# Side-chain replacements in a nanobody against a P-II nitrogen regulator

The target is a P-II family nitrogen regulator from Aeriscardovia sp.

Target sequence: MMMVEAIVRVEKLEEVKKCMAGLGINGFTISSCFGYGEEEGPREEYRGRRYDSDLIERMKVEVVCGSVEEATAISSSLSDALSTGRPGDGMVFSFPLSSYSKIRK

Starting nanobody, numbered sequentially like the target: QVQLVESGGGLVQAGGSLRLSCTASGRTSGLNAIAWFRQAPGKEREFLATVGLRGGATYYMDSVKGRFTISRDKGKNTVYLQMDSLKPEDTAVYYCTAFSRDPDLESYWGQGTQVTVSS

All structures and effects on binding here are computed predictions, with no laboratory measurement behind them.

## Asn32Arg, Ala33Lys and Tyr59Lys

In the binder's CDR1, Asn32 rests against target Gly24 and Ala33 against Leu23. In CDR2, Tyr59 lies against target Cys19, Ser77 and Ala81, and hydrogen-bonds to Asp80 and the backbones of Ser77 and Ala81.

With all three replaced, predicted affinity falls sharply relative to the incumbent, the best design so far, which here is the starting nanobody. No reliable binding arrangement emerges. Three long, positive side chains probably fit this largely uncharged surface poorly, though their effects cannot be separated.

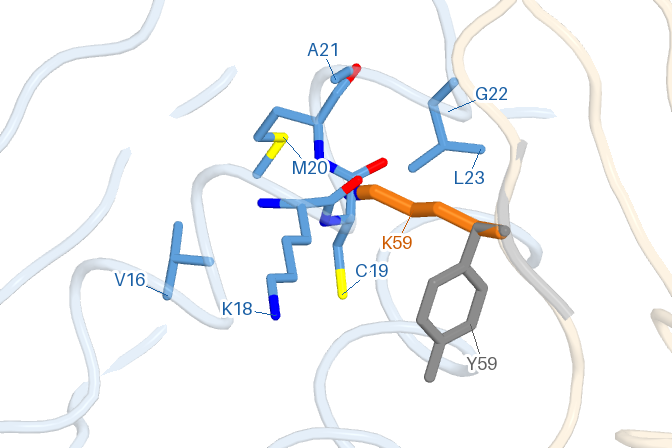
Tyr59Lys, laid onto the earlier pose near target Cys19, Gly22 and Leu23, with the old side chain gray, the new one orange and target residues blue. Each close-up shows one of several predicted models, with close polar atoms joined by dashes; the discussion ignores those that don't recur across predictions.

## Phe99Asn

Binder Phe99, in CDR3, contacts target Leu23, Glu69, Glu70 and Ala73.

The Phe99Asn mutant is predicted to bind worse. It docks differently, with Asn99 hydrogen-bonding to the backbone of target Leu55. A small amide probably cannot replace the broad nonpolar ring that helps seat the binder.

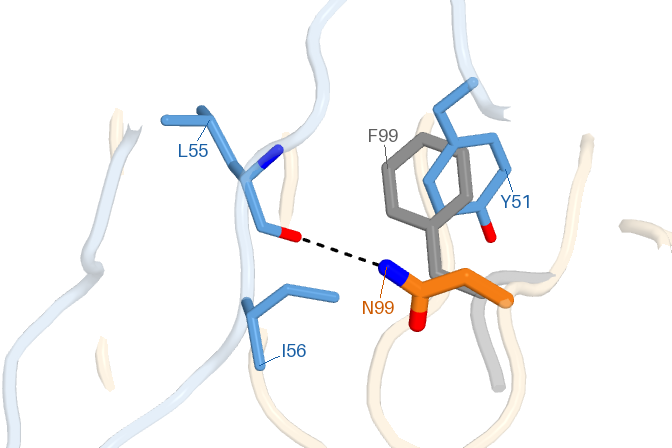
Phe99Asn, with the old binder laid onto the new pose, near target Tyr51, Leu55 and Ile56.

## Thr50Asn, Tyr59Phe and Ser100Ala

Binder Thr50, in CDR2, hydrogen-bonds to the backbone of target Gly22 and nestles against Gly22 and Leu23. Tyr59 supplies packing and hydrogen bonds, while CDR3's Ser100 only grazes target Gly66 and Glu70.

For predicted binding, this combination is strongly detrimental. Asn50 keeps the hydrogen bond but loses the packing against Gly22, and Ala100 still grazes Glu70. Phe59 preserves the ring contacts but, lacking a hydroxyl, loses the hydrogen bonds. That loss is a plausible cause, although this mutant does not isolate it.

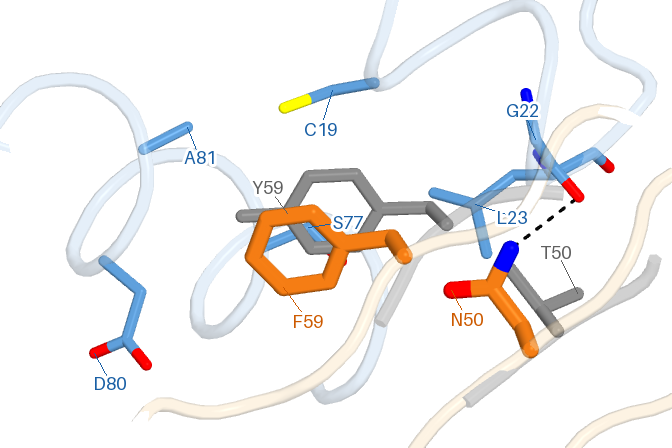
Tyr59Phe and Thr50Asn beside target Gly22, Leu23, Ser77, Asp80 and Ala81.

## Thr50Ile

Here binder Thr50 alone changes, at its contact with target Gly22 and Leu23.

Predicted affinity decreases relative to the incumbent. Ile50 still touches Leu23 but cannot hydrogen-bond to Gly22, and binder Asn32, Ala33 and Gly52 also lose contacts. Threonine's compact shape and hydroxyl together seem to let the neighboring residues sit close to the target.

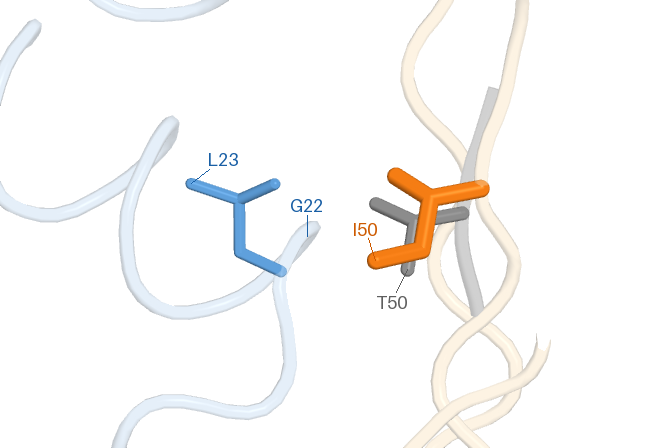
Thr50Ile beside target Gly22 and Leu23.

## Leu105Tyr

Binder Leu105, in CDR3, has no persistent contact with the target.

The Leu105Tyr mutant is predicted to bind better and becomes the incumbent. Tyr105 makes no persistent contact either, but binder Ser107 gains a hydrogen bond to target Glu69. The benefit may come indirectly through the loop's shape; the residue's own contacts do not explain it.

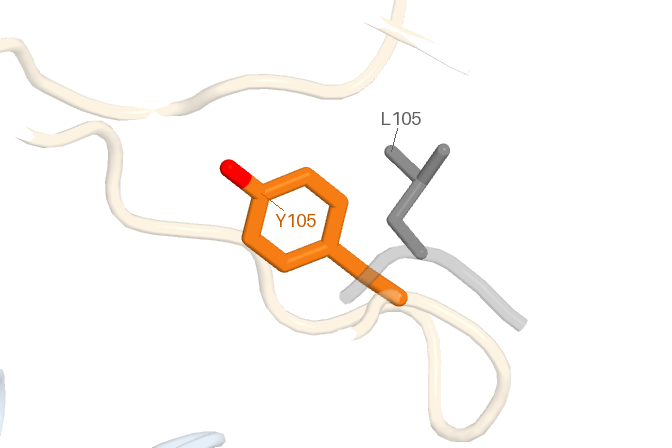
Leu105Tyr, with no target residue close enough to be drawn.

## Asn32Glu, Thr50Leu and Ser107Gly

In the new incumbent, Asn32 touches target Gly24 and hydrogen-bonds to Glu70 and the Leu23 backbone. Binder Thr50 bonds to target Gly22, and Ser107 to Glu69.

These replacements are strongly detrimental to predicted binding. Glu32 and Gly107 have no lasting contacts, Leu50 keeps only Leu23, and binder Gly52 loses its backbone bond to Gly22. The combined loss of hydrogen bonds is a likely cause, perhaps worsened by placing an acid near target Glu70.

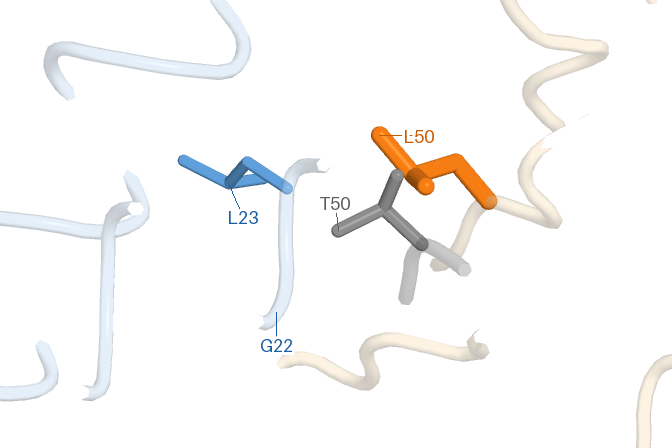
Thr50Leu beside target Gly22 and Leu23.

## Arg101Tyr

Binder Arg101, in CDR3, forms a salt bridge with target Glu70, touches Cys65 and hydrogen-bonds to the Val64 backbone.

With Arg101Tyr, predicted affinity is lower than the incumbent's. The tyrosine makes extensive contacts, reaching target Leu23, Gly24, Ile25, Cys65, Glu70 and Ile74. However, binder Asn32, Ala33 and Thr50 lose packing against the Gly22–Gly24 stretch. The ring appears to gain its place at their expense.

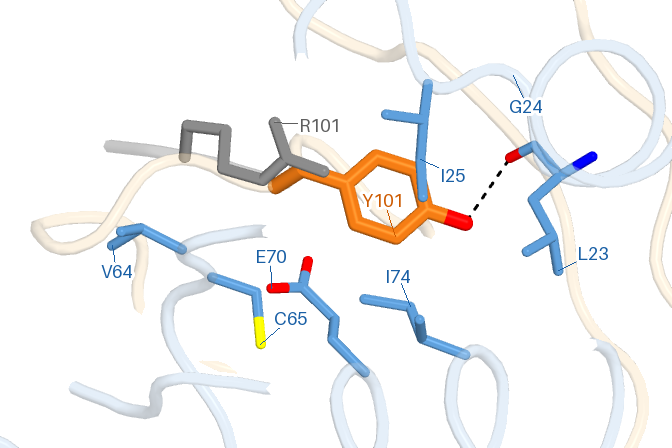
Arg101Tyr among target Leu23, Gly24, Ile25, Cys65, Glu70 and Ile74.

## Tyr59Thr

Binder Tyr59 reaches from target Cys19 across to the helix carrying Ser77, Asp80 and Ala81.

The Tyr59Thr mutant is predicted to bind worse. Thr59 bonds to the Cys19 backbone and touches Gly22, but no longer meets that helix. A hydroxyl on such a short side chain probably lacks the necessary reach.

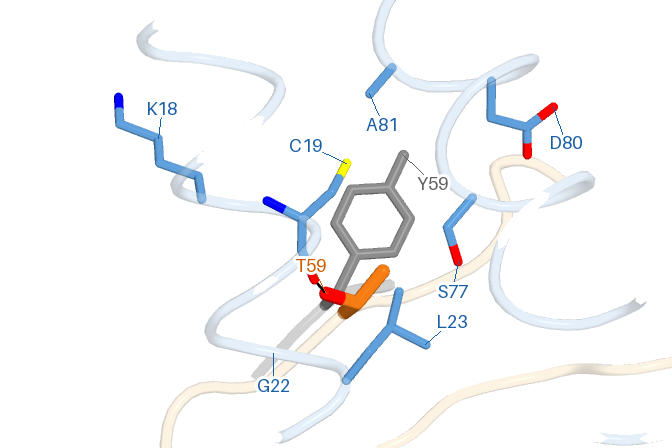
Tyr59Thr with target Cys19, Gly22, Ser77, Asp80 and Ala81.

## Arg101Lys

Lysine retains the positive charge of binder Arg101, which contacts target Val64, Cys65 and Glu70.

For predicted binding, Arg101Lys is about neutral, and the incumbent keeps its arginine. Lys101 merely brushes target Asn26, so the salt bridge appears dispensable. A flexible side chain may suit this position because it leaves its neighbors undisturbed.

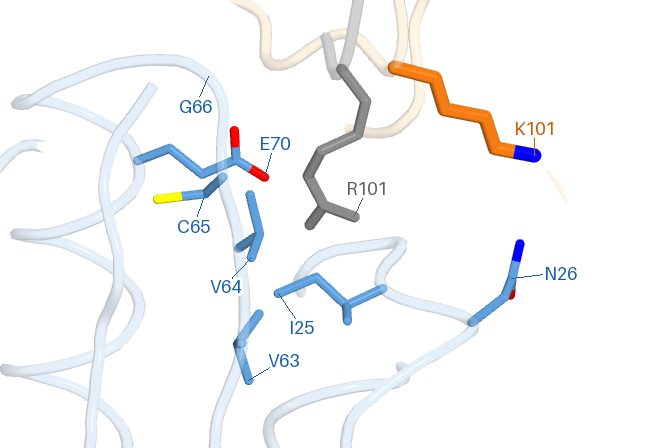
Arg101Lys near target Asn26, Val64, Cys65 and Glu70.

## Ala33Asp

The methyl group of binder Ala33 rests against target Leu23.

Ala33Asp greatly decreases predicted affinity, and the model finds no dependable docking. Burying a carboxylate against leucine would strip away its water without supplying a polar partner, which likely explains the penalty.

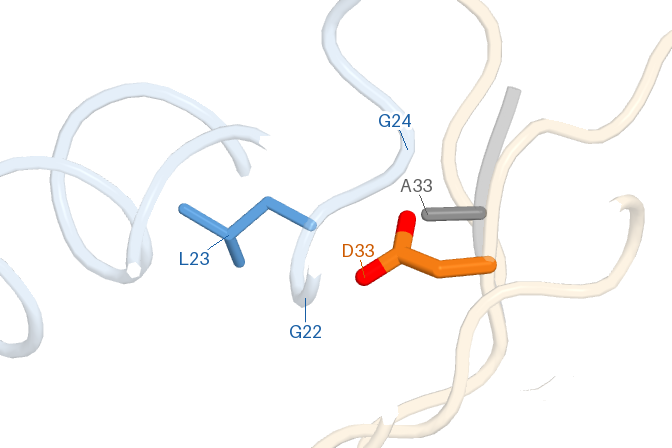
Ala33Asp beside target Gly22, Leu23 and Gly24.

## Ala57Met

Binder Ala57, in CDR2, touches target Ala21.

The Ala57Met mutant is predicted to bind worse. Met57 touches the same alanine and nothing more, so the contacts offer no clear explanation. The longer side chain may give up flexibility without gaining useful packing.

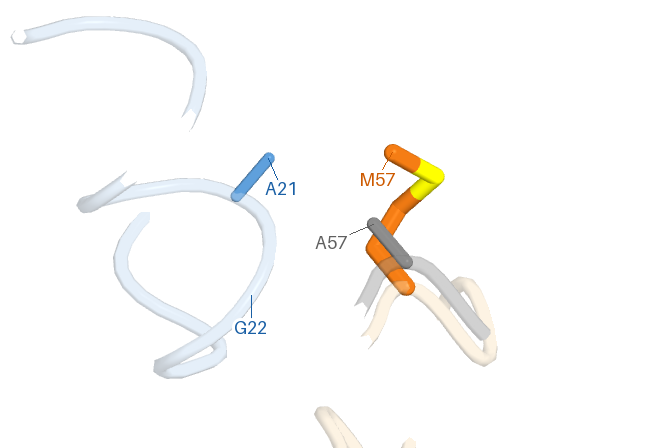
Ala57Met beside target Ala21 and Gly22.

## Tyr59Ser

This replacement removes the ring of binder Tyr59, which lies against target Cys19, Ser77 and Ala81.

Tyr59Ser is detrimental to predicted binding. Ser59 touches only target Gly22, binder Asn32 and Ala33 lose their packing, and Thr50 loses its hydrogen bond. The tyrosine seems to help position the wider interface.

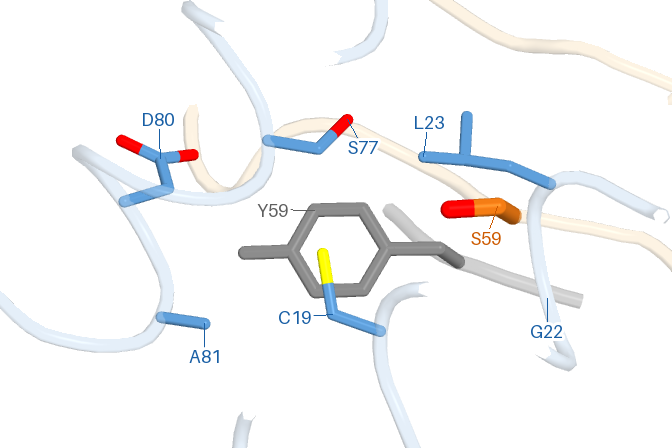
Tyr59Ser with target Cys19, Gly22, Ser77, Asp80 and Ala81.

## Thr50Ser, Tyr59Ser and Ser107Pro

These binder positions span the interface: Thr50 meets target Gly22 and Leu23, Tyr59 the region around Asp80, and Ser107 the side chain of Glu69.

Predicted affinity drops far below the incumbent's. Ser50 retains its hydrogen bond without the packing, Ser59 bonds only to target Ser77, and Pro107 touches Ser67 instead of bonding to Glu69. Binder Arg101 also loses its contacts. Tyr59Ser is unfavorable by itself, and the other replacements may compound the loss.

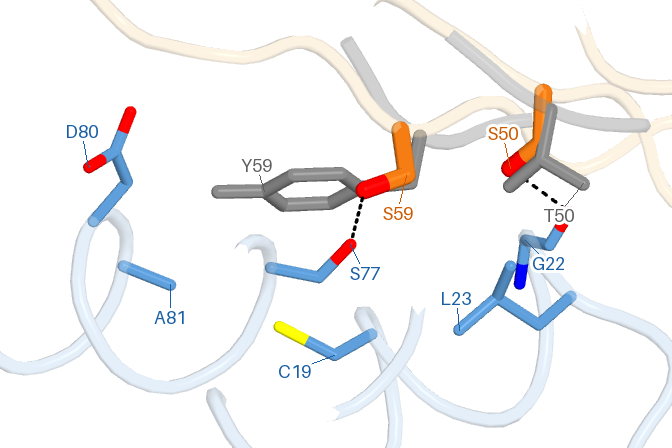
Tyr59Ser and Thr50Ser near target Gly22, Leu23, Ser77 and Asp80.

## Thr50Leu, Ser100Thr and Ser107Lys

Binder Thr50 and Ser107 hydrogen-bond to target Gly22 and Glu69 respectively, while Ser100 lightly touches Gly66 and Glu70.

This mutant is predicted to bind much worse, with no trustworthy pose to inspect. Leu50 is a reasonable suspect because, like isoleucine, it lacks threonine's hydroxyl, but the other replacements may contribute.

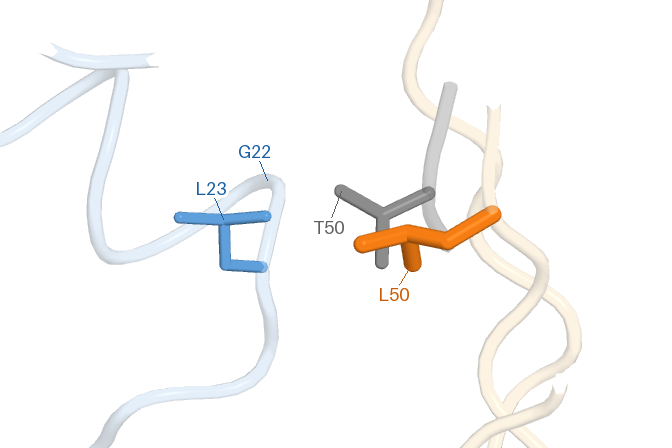
Thr50Leu next to target Gly22 and Leu23.

## Pro103Phe

Binder Pro103, in CDR3, makes only glancing contact with target Met1.

Pro103Phe is beneficial to predicted binding, and this mutant becomes the incumbent, retaining Tyr105. The ring settles against target Met1, Val64, Cys65, Gly66 and Tyr100. Covering this fairly nonpolar patch apparently outweighs losses elsewhere, including the hydrogen bonds from binder Ser107 to Glu69 and from Tyr59 to Ser77.

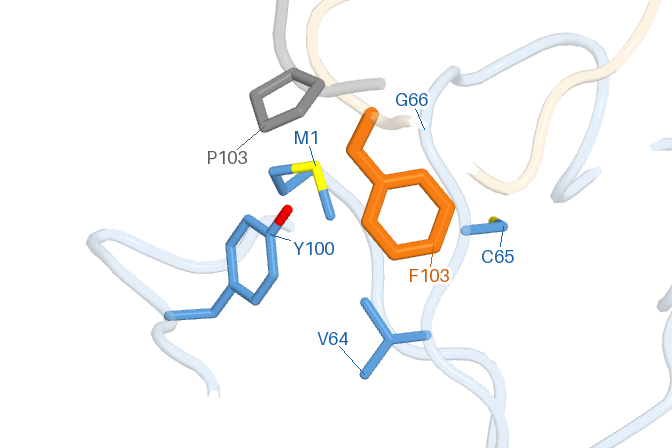
Pro103Phe with target Met1, Val64, Cys65, Gly66 and Tyr100.

## Tyr59Ser in the Phe103 background

Binder Tyr59 still lies against target Cys19, Ser77 and Ala81, bonding to Asp80 and the Ala81 backbone.

Tyr59Ser sharply reduces predicted affinity relative to the incumbent. Ser59 scarcely reaches Ser77, and CDR3 rearranges, with binder Tyr105 taking up target Met1 as Phe103 releases it. The added CDR3 packing does not appear to compensate for the missing tyrosine.

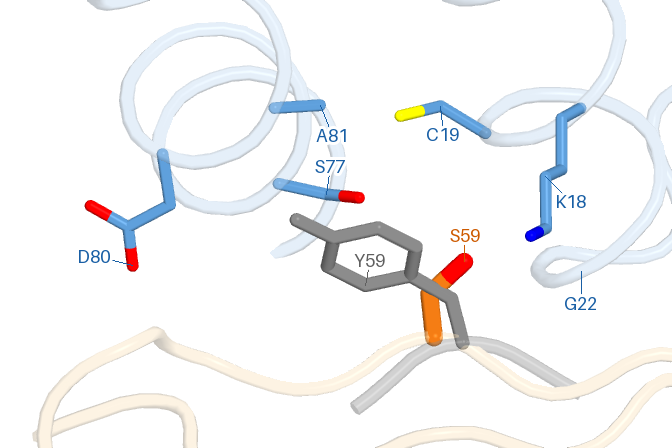
Tyr59Ser near target Cys19, Ser77, Asp80 and Ala81.

## Gly52Pro, Arg54Lys and Phe103Val

In CDR2, binder Gly52 forms a backbone-to-backbone hydrogen bond with target Gly22, and Arg54 grazes Asn26. Phe103 covers the patch around target Met1.

This mutant is predicted to bind about as well as the incumbent and is not carried forward. Pro52 trades the hydrogen bond for packing against Ala21 and Gly22, while Lys54 and Val103 have no stable contacts. Binder Tyr105 moves onto target Met1, which may offset the loss of the phenylalanine.

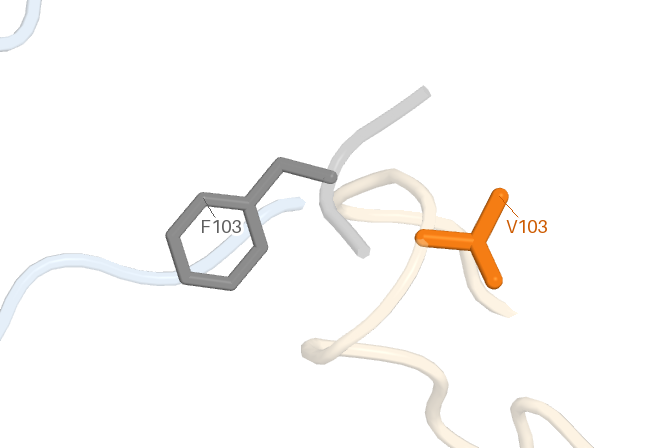
Phe103Val, with the old binder laid onto the new pose and no target residue close enough to be drawn.

## Gly52Leu

Binder Gly52 has no side chain and meets target Gly22 through its backbone.

Gly52Leu is strongly detrimental to predicted binding. Leu52 touches target Gly24, but the backbone bond disappears, along with Thr50's hydrogen bond and the packing of binder Asn32 and Ala33. A bulky, branched hydrocarbon probably pushes the binder away from this stretch of target backbone.

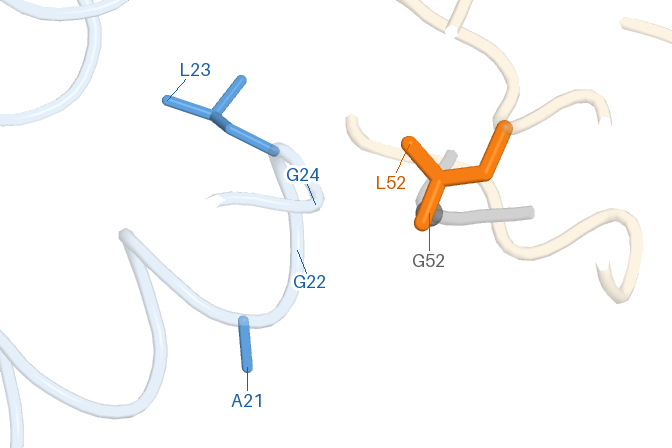
Gly52Leu beside target Ala21, Gly22, Leu23 and Gly24.

## Gly52Asn, Thr58Ile and Ser107Thr

Binder Gly52 bonds to target Gly22, which CDR2's Thr58 only skims. Ser107 now lightly touches target Ser67 and Glu69.

Predicted affinity increases, making this mutant the incumbent. Asn52 keeps the backbone bond to Gly22, adds a hydrogen bond to the Ala21 backbone and rests against Gly22 and Gly24. Ile58 remains marginal, while Thr107 touches and hydrogen-bonds to Ser67. Binder Tyr105 replaces Phe103 against target Met1. The new polar contacts plausibly help, but no single replacement can be credited.

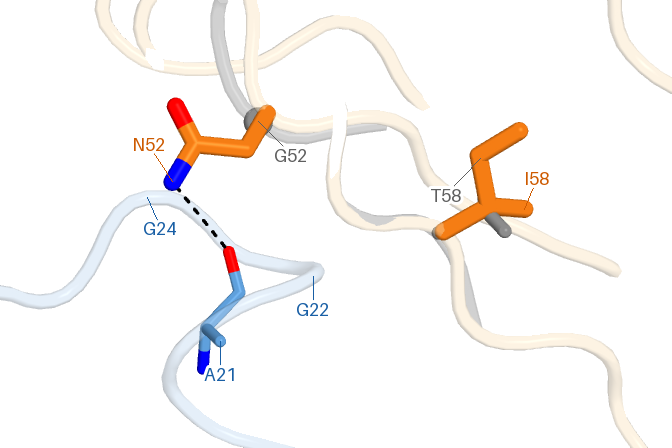
Gly52Asn and Thr58Ile beside target Ala21, Gly22 and Gly24.

## What the predictions favor

The best design carries Gly52Asn, Thr58Ile, Pro103Phe, Leu105Tyr and Ser107Thr. Its interface is modeled with confidence, and it is predicted to bind far better than the starting nanobody.

Final sequence: QVQLVESGGGLVQAGGSLRLSCTASGRTSGLNAIAWFRQAPGKEREFLATVNLRGGAIYYMDSVKGRFTISRDKGKNTVYLQMDSLKPEDTAVYYCTAFSRDFDYETYWGQGTQVTVSS

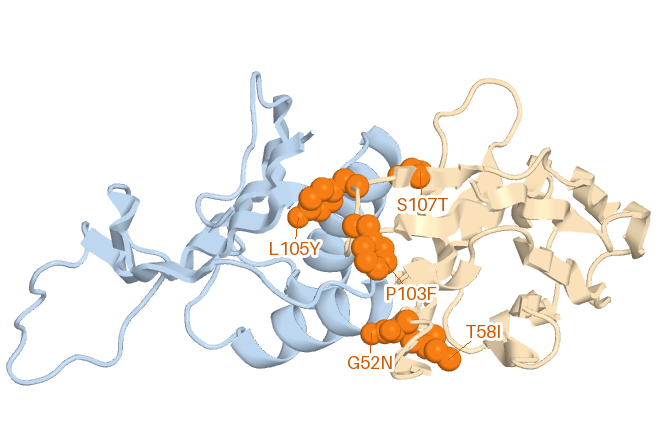
The whole final complex, with the target pale blue, the binder pale orange and side chains that differ from the start as orange spheres.

Around target Ala21–Gly24, where a helix gives way to a loop, the predictions favor compact side chains and hydrogen bonds to the backbone. Binder Ala33 fits against Leu23, Thr50 combines a hydroxyl with close packing, and Ala57 suffices against Ala21. Position 52 accommodates glycine or, as part of the best combination, asparagine.

Along the target helix from Glu69 to Ala81, they favor aromatic residues. Binder Tyr59 provides both a ring and a far-reaching hydroxyl, and Phe99 covers Glu69, Glu70 and Ala73. Framework residues, including Phe47, Met61 and Trp109, also meet this helix, though none is tested by replacement.

The patch around target Met1, Cys65 and Tyr100 appears to reward an aromatic ring from CDR3, supplied by Phe103 at first and by Tyr105 in the final model. Nearby, binder Thr107 offers a hydroxyl to target Ser67, and position 101 accepts either arginine or lysine.

The predictions disfavor a charge at binder position 33, a hydrocarbon in place of Thr50, leucine at 52, methionine at 57, and small polar residues at 59 or 99. They also disfavor added contacts, such as those of Tyr101, that come at the cost of the close fit around target Gly22–Gly24.